The target was the thiamine biosynthesis protein ThiF from Bacillus.

Target sequence: MRCEAGEKIEIISKSYLSLFSRQQFHQFFNEQENIVYIDTGNDAVDLIKGNPSEETIKQQEESGYTGQTVTGLRVKGETILAPVAELYPDVLTDEDTIAPSDISCDQVIVSQPQRRITNQYSALAVNNMLNFIVNQYLIVNHHMVFHAKKGYSRAFPVTEEQRQLFNLTNKGIKE

Starting minibinder sequence: MGLTPNIAIVMNEDAEDTEEARREHLDRLADAVLEQFALDDDGTDEYHVDGPFKITMVITRRRR

Predicted structure:
């Protein structure tokens, strides 16, 4: 990177490097006047050691295929699109784990692998958002959910007003 | 629900904004996203990509 770009990157890195958890990103998002915050994640497979019931085995075989992408947006100090932690508050309190009520007392979670196909769905969802934001100053969807085994995704579009707020603000900023 | 934070985008008001600059910026971002989501080791990686947007991408992977 260039010396000027390196200085800007360094300032951003020092500020943003301390914000690696979802709690820290949520706080950082709420502190910015203008920000697009794309958060994507997918369910992990919870491998359980012990004598799993038939129901537990089926849950493991069907788990790890779902995920979502959420785009938070602030413009001029106002939240226009709710970020991931407002849509799914649980992301602020826990990592990828099964809640205790989902595991029998004689089972222990030994690993939480992610499936490659689900990671590929997540990557595509992120790149879908980046493509329109970067090329057209356009946010089409607030969030999307997907299922990599069933092969579907579902998008939740922004309103026309929300779309125009992002587009007009960025055209004005660049002028 | 198991979610990992991945991307924060901050607008770069002083950056050059041309169609070619946007295309090159997106190509670098898309390649970085695809590469990082394909890795299967534990870690948190941070990428800073400057262009028409200042983009910080933080990717957290869990070892399997």

Every structure here, and every verdict on whether a change helped, hurt or preserved binding, was computed rather than measured.

The first variant, R62S, left predicted binding about level with the starting design, which remained the parent, the best design so far. Binder R62, in the third strand, had only grazed target Q112, and serine found no lasting partner. The binder shifted, but apparently had little to lose here.

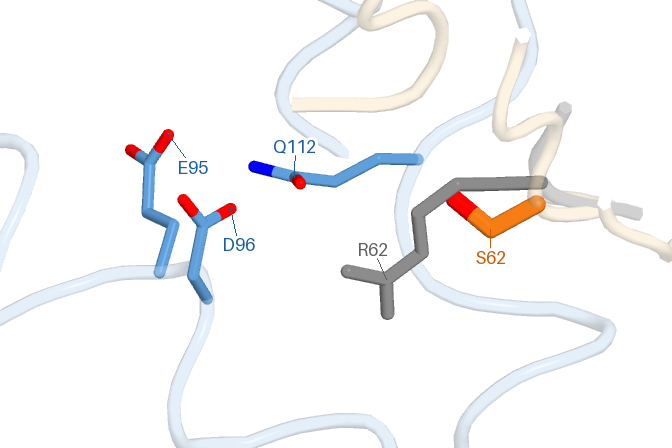
R62S near target E95, D96 and Q112, with the old side chain gray, the new one orange and target residues blue. Here and below, any dashes link polar atoms that lie close in one sampled model; the description keeps to bonds found in a majority of the models.

E46V, in the binder's second strand, also made no appreciable difference. Glutamate had rested against target L17, whereas valine only brushed target F20. As the binder moved, its I9 met target L130, possibly offsetting the lost packing.

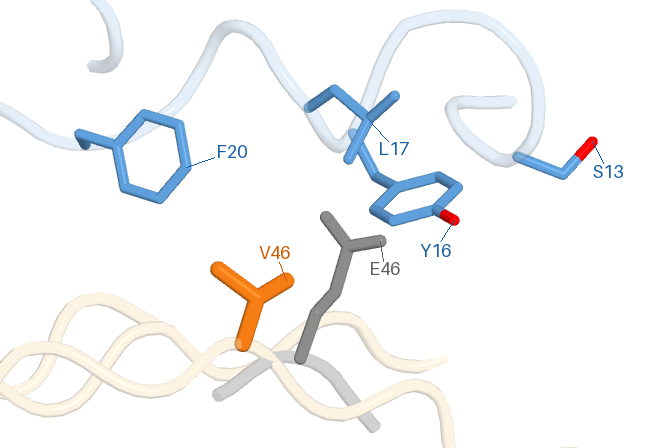
E46V beside target S13, Y16, L17 and F20.

With L26K, in the binder's helix, the prediction held steady. Leucine had packed against target L130 and N131, while lysine lay against the more polar pair N131 and N135. The backbone of binder A30 gained a hydrogen bond to target N127, but binder R22 and F53 lost their packing on target V134 and I133, respectively. These changes may have cancelled out.

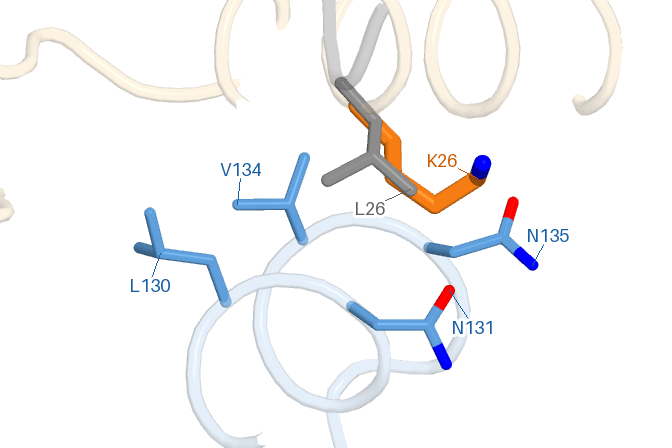
L26K among target L130, N131, V134 and N135.

Combining A8Q and F37I brought a predicted loss. In the parent, first-strand A8 had lightly touched target F25, V36 and Y37, and helical F37 had covered target S122 and A123. The variant could not be placed reliably on the target. Glutamine may have crowded the strand, or branched isoleucine may have suited the helix poorly, but their effects could not be separated.

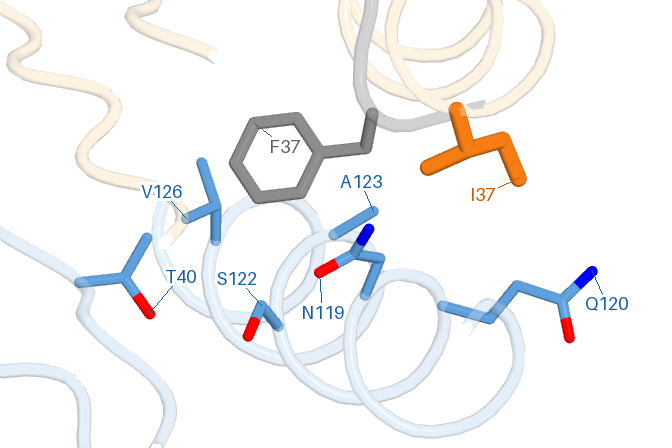
F37I facing target T40, S122, A123 and V126.

R28F produced neither gain nor loss. This binder helix position had no consistent target contact with either side chain, which probably explains the tolerance. The binder repositioned, and its A30, R22 and F53 traded contacts just as they had with L26K.

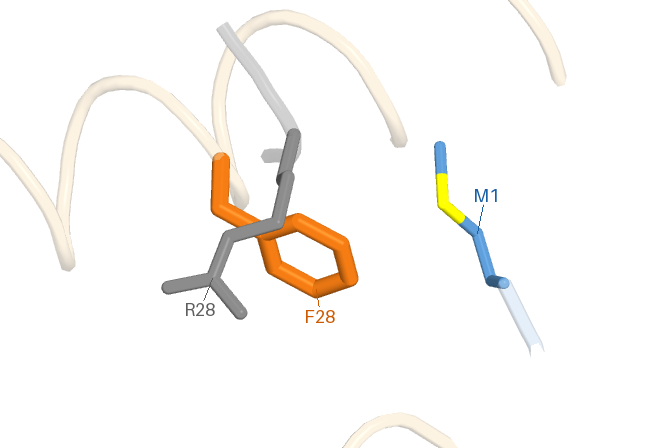
R28F with target M1.

A predicted loss followed I9S. Binder I9, in the first strand, had both hydrogen-bonded to target V36, backbone to backbone, and packed against it. With serine, no dependable bound arrangement emerged. Serine can make the same backbone bond, so the hydrophobic side chain was probably needed to support the strand pairing.

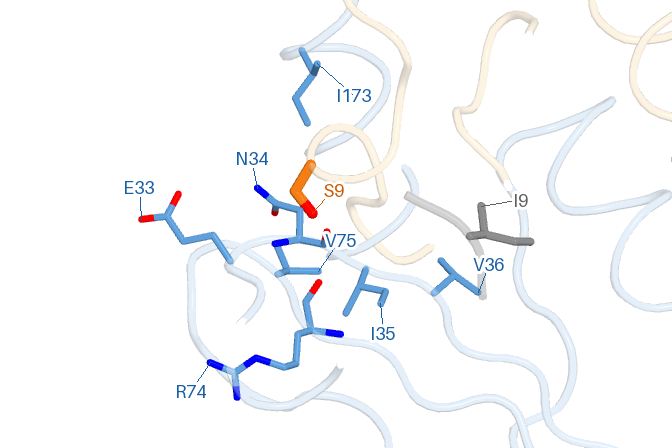
I9S overlaid on the parent's pose, near target N34, I35 and V36.

E46I was neutral in the prediction. Although the binder shifted, its new isoleucine lay against target L17 as glutamate had. Together with E46V, this suggested that a more hydrophobic side chain here offered little.

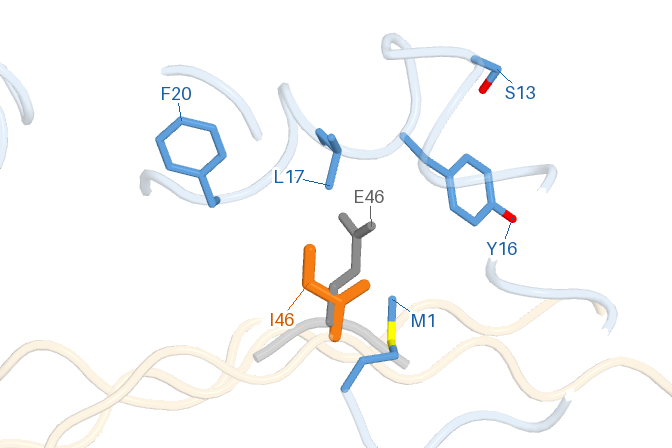
E46I beside target S13, Y16, L17 and F20.

The R28I variant likewise roughly matched the parent. Isoleucine, like arginine and phenylalanine, engaged no target residue steadily. A change in placement brought binder A8 against target F28, without evident benefit.

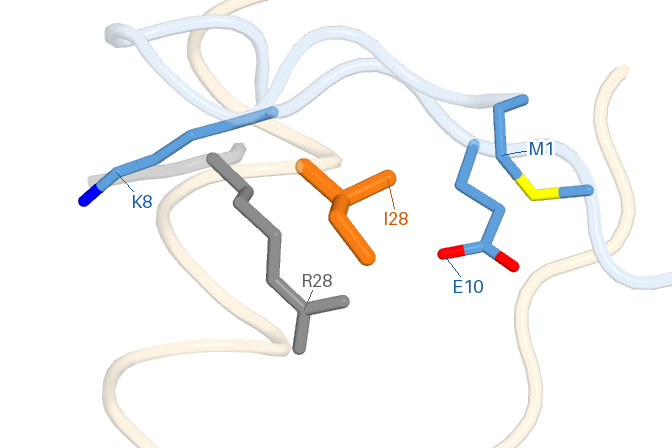
R28I with target M1, K8 and E10.

Together, L3A and F37T left predicted binding essentially unchanged. Binder position 3, in the first strand, touched the target only lightly before and after, while threonine at 37 kept the packing on target A123 but not S122. In the shifted complex, binder G2 lost its backbone hydrogen bond to target N42. Possibly compensating, binder P5 and A8 packed against target V126 and F28, respectively, and the binder's A30 backbone bonded to target N127.

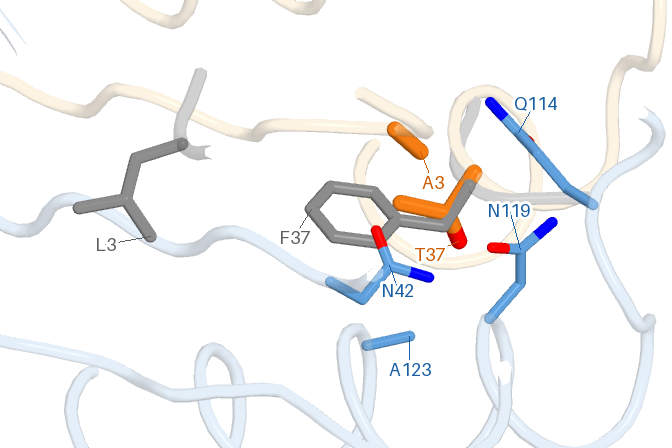
L3A and F37T near target N42, Q114, N119 and A123, with the parent overlaid on the new pose.

Pairing G2E with E46D gave a predicted loss. Binder G2 had made the backbone bond to target N42, and binder E46 had leaned on target L17, but the variant's placement was too uncertain to assign contacts. Glutamate allows fewer backbone shapes than glycine, and aspartate is short and tends to disfavor strands, so either could have contributed.

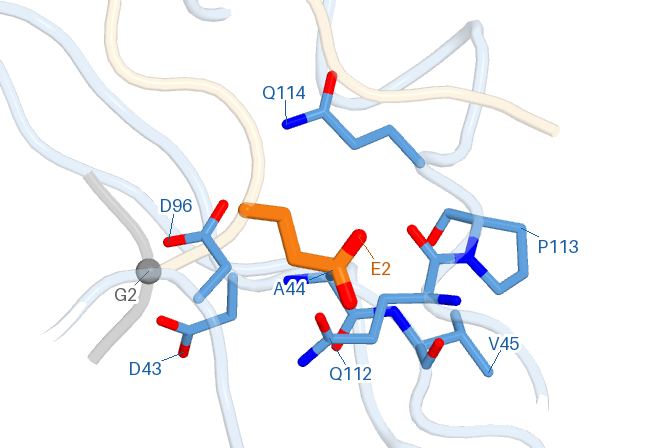
G2E overlaid on the parent's pose, near target D43, A44, D96 and Q114.

L3Y with F53H also registered a predicted loss. Binder L3 had merely skimmed target G41 and N42, whereas binder F53, in the third strand, had sat on a hydrophobic patch of target I133, V134 and Y137. The variant yielded no trustworthy complex. The more polar histidine may have suited that patch poorly, or tyrosine may have been too bulky at position 3. The starting design was still the parent.

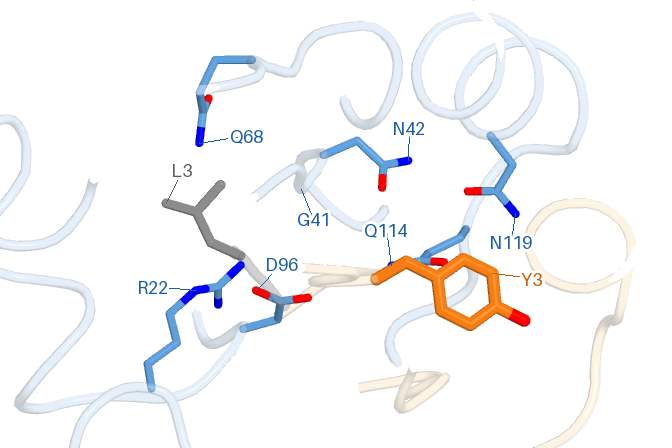
L3Y overlaid on the parent's pose, near target G41, N42, Q114 and N119.

A30H, in the binder's helix, produced a large predicted gain and became the new parent. Alanine had scarcely reached target N127, but histidine packed against it and hydrogen-bonded to its backbone. The binder also resettled, adding a backbone bond from its L3 to target N42 and bringing its A8 and V58 against target F28 and L19, respectively. Histidine plausibly filled unused space with a ring able both to pack and to bond.

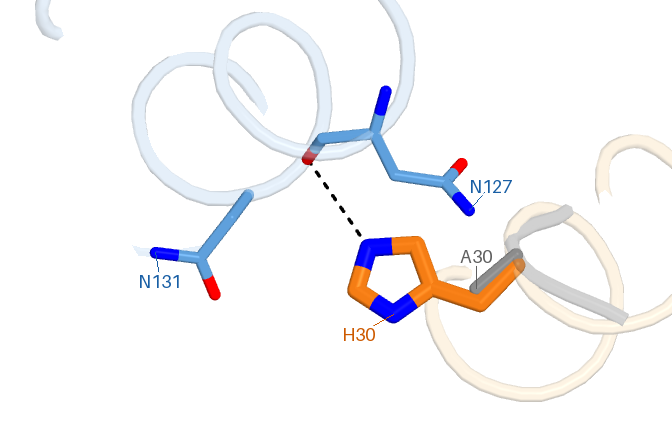
A30H facing target N127 and N131.

Adding M11P and A32I gave a predicted gain, and both were carried forward. At the end of the binder's first strand, methionine had contacted target L168 and T169, while proline lay against target N34 and I173. Helix position 32 had no stable target contact either way. As the binder shifted, its I9, E13 and D17 gained packing on target I133, I173 and K174, respectively, while its V58 and R64 left target L19 and S111. The new contacts around proline suggested a cause, but neither substitution was tested alone.

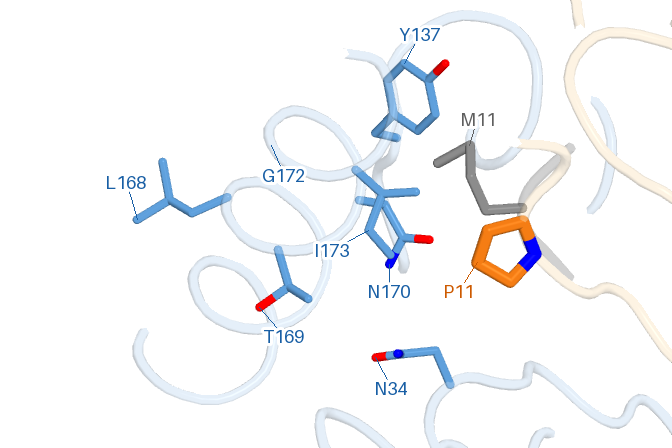
M11P among target N34, L168, T169 and I173.

Predicted binding stayed about level with N6S, which was not kept. Binder N6, in the first strand, had packed against target F25 and Y37 and hydrogen-bonded to target Y37 and D39. Serine retained the F25 packing and the D39 bond, suggesting that the Y37 contacts were dispensable.

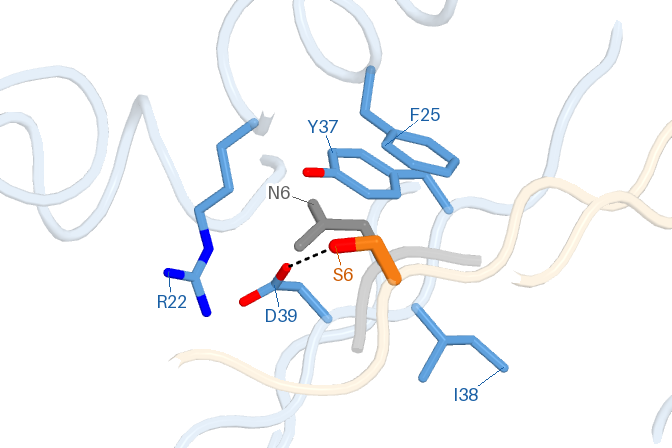
N6S beside target F25, Y37 and D39.

L29F, in the binder's helix, led to a predicted loss and was set aside. Leucine had lightly touched target N127, L130 and V134, and phenylalanine still grazed the first two. Farther away, binder P11 and E13 lost target I173, and binder D17 lost target K174. The larger ring may have disturbed the fit indirectly, since its own contacts explained little.

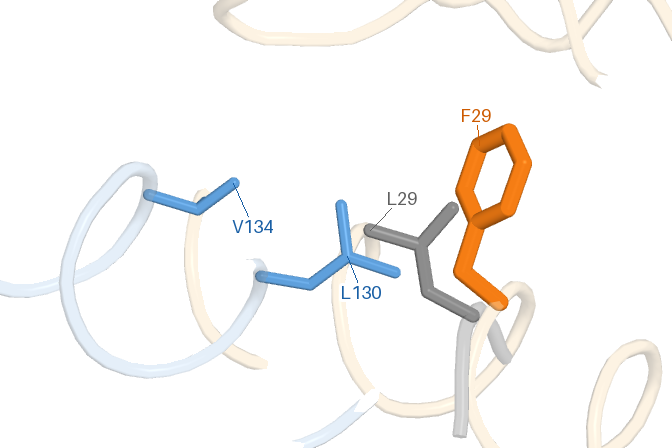
L29F near target L130 and V134.

P5A yielded a predicted gain and was retained. Alanine kept this first-strand position's backbone hydrogen bond to target T40 but gave up proline's packing there. Binder F37 now packed against T40, and the backbone of binder H30 gained a bond to target N127. Removing proline's constraint may have let the paired strand, and with it the helix, settle more comfortably.

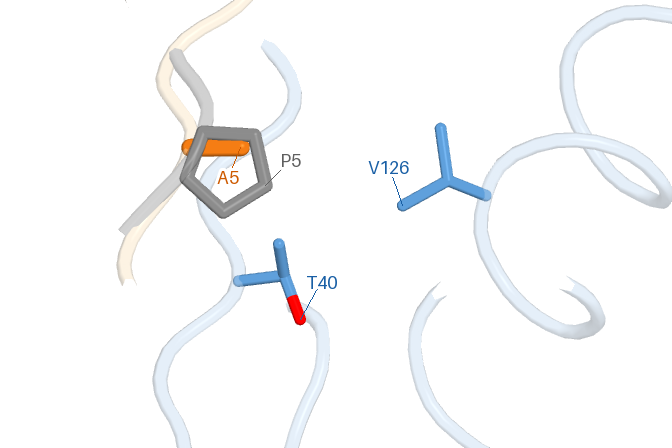
P5A near target T40 and V126.

The best design overall combined P5A, M11P, A30H and A32I, with a confidently modelled interface and a large predicted gain over the start.

Final sequence: MGLTANIAIVPNEDAEDTEEARREHLDRLHDIVLEQFALDDDGTDEYHVDGPFKITMVITRRRR

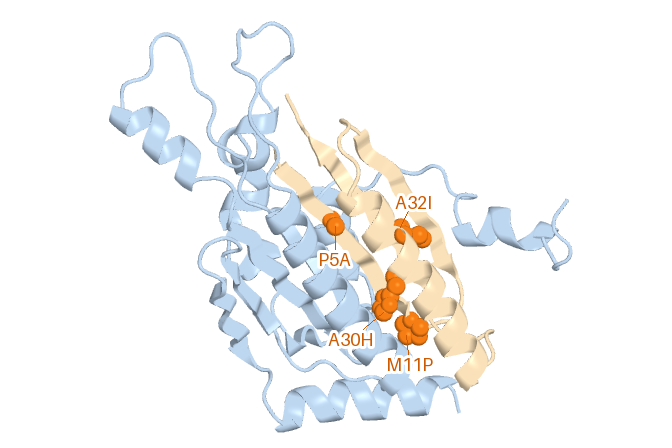
The final complex, with the target pale blue, the binder pale orange and the substituted side chains as orange spheres.

Against ThiF, the predictions favored a binder strand whose L3, A5, I7 and I9 paired with the backbone of target N42, T40, I38 and V36. They preferred alanine to proline at binder position 5 and a hydrophobic side chain at 9. Proline fitted at 11, beside target I173, although its benefit was seen only together with binder I32.

On the binder's helix, the clearest preference was for histidine at 30, packing and hydrogen-bonding with target N127. Around it, hydrophobic binder L26, V33 and F37 lined the target helix from S122 to V134, binder F53 covered target I133, V134 and Y137, and acidic binder D40 formed a salt bridge with target R116.

The single substitutions tried at binder positions 6, 26, 28, 46 and 62 made little difference. The predictions argued against a small polar residue at binder position 9, a bulky aromatic at 29, and the pairs A8Q with F37I, G2E with E46D, and L3Y with F53H.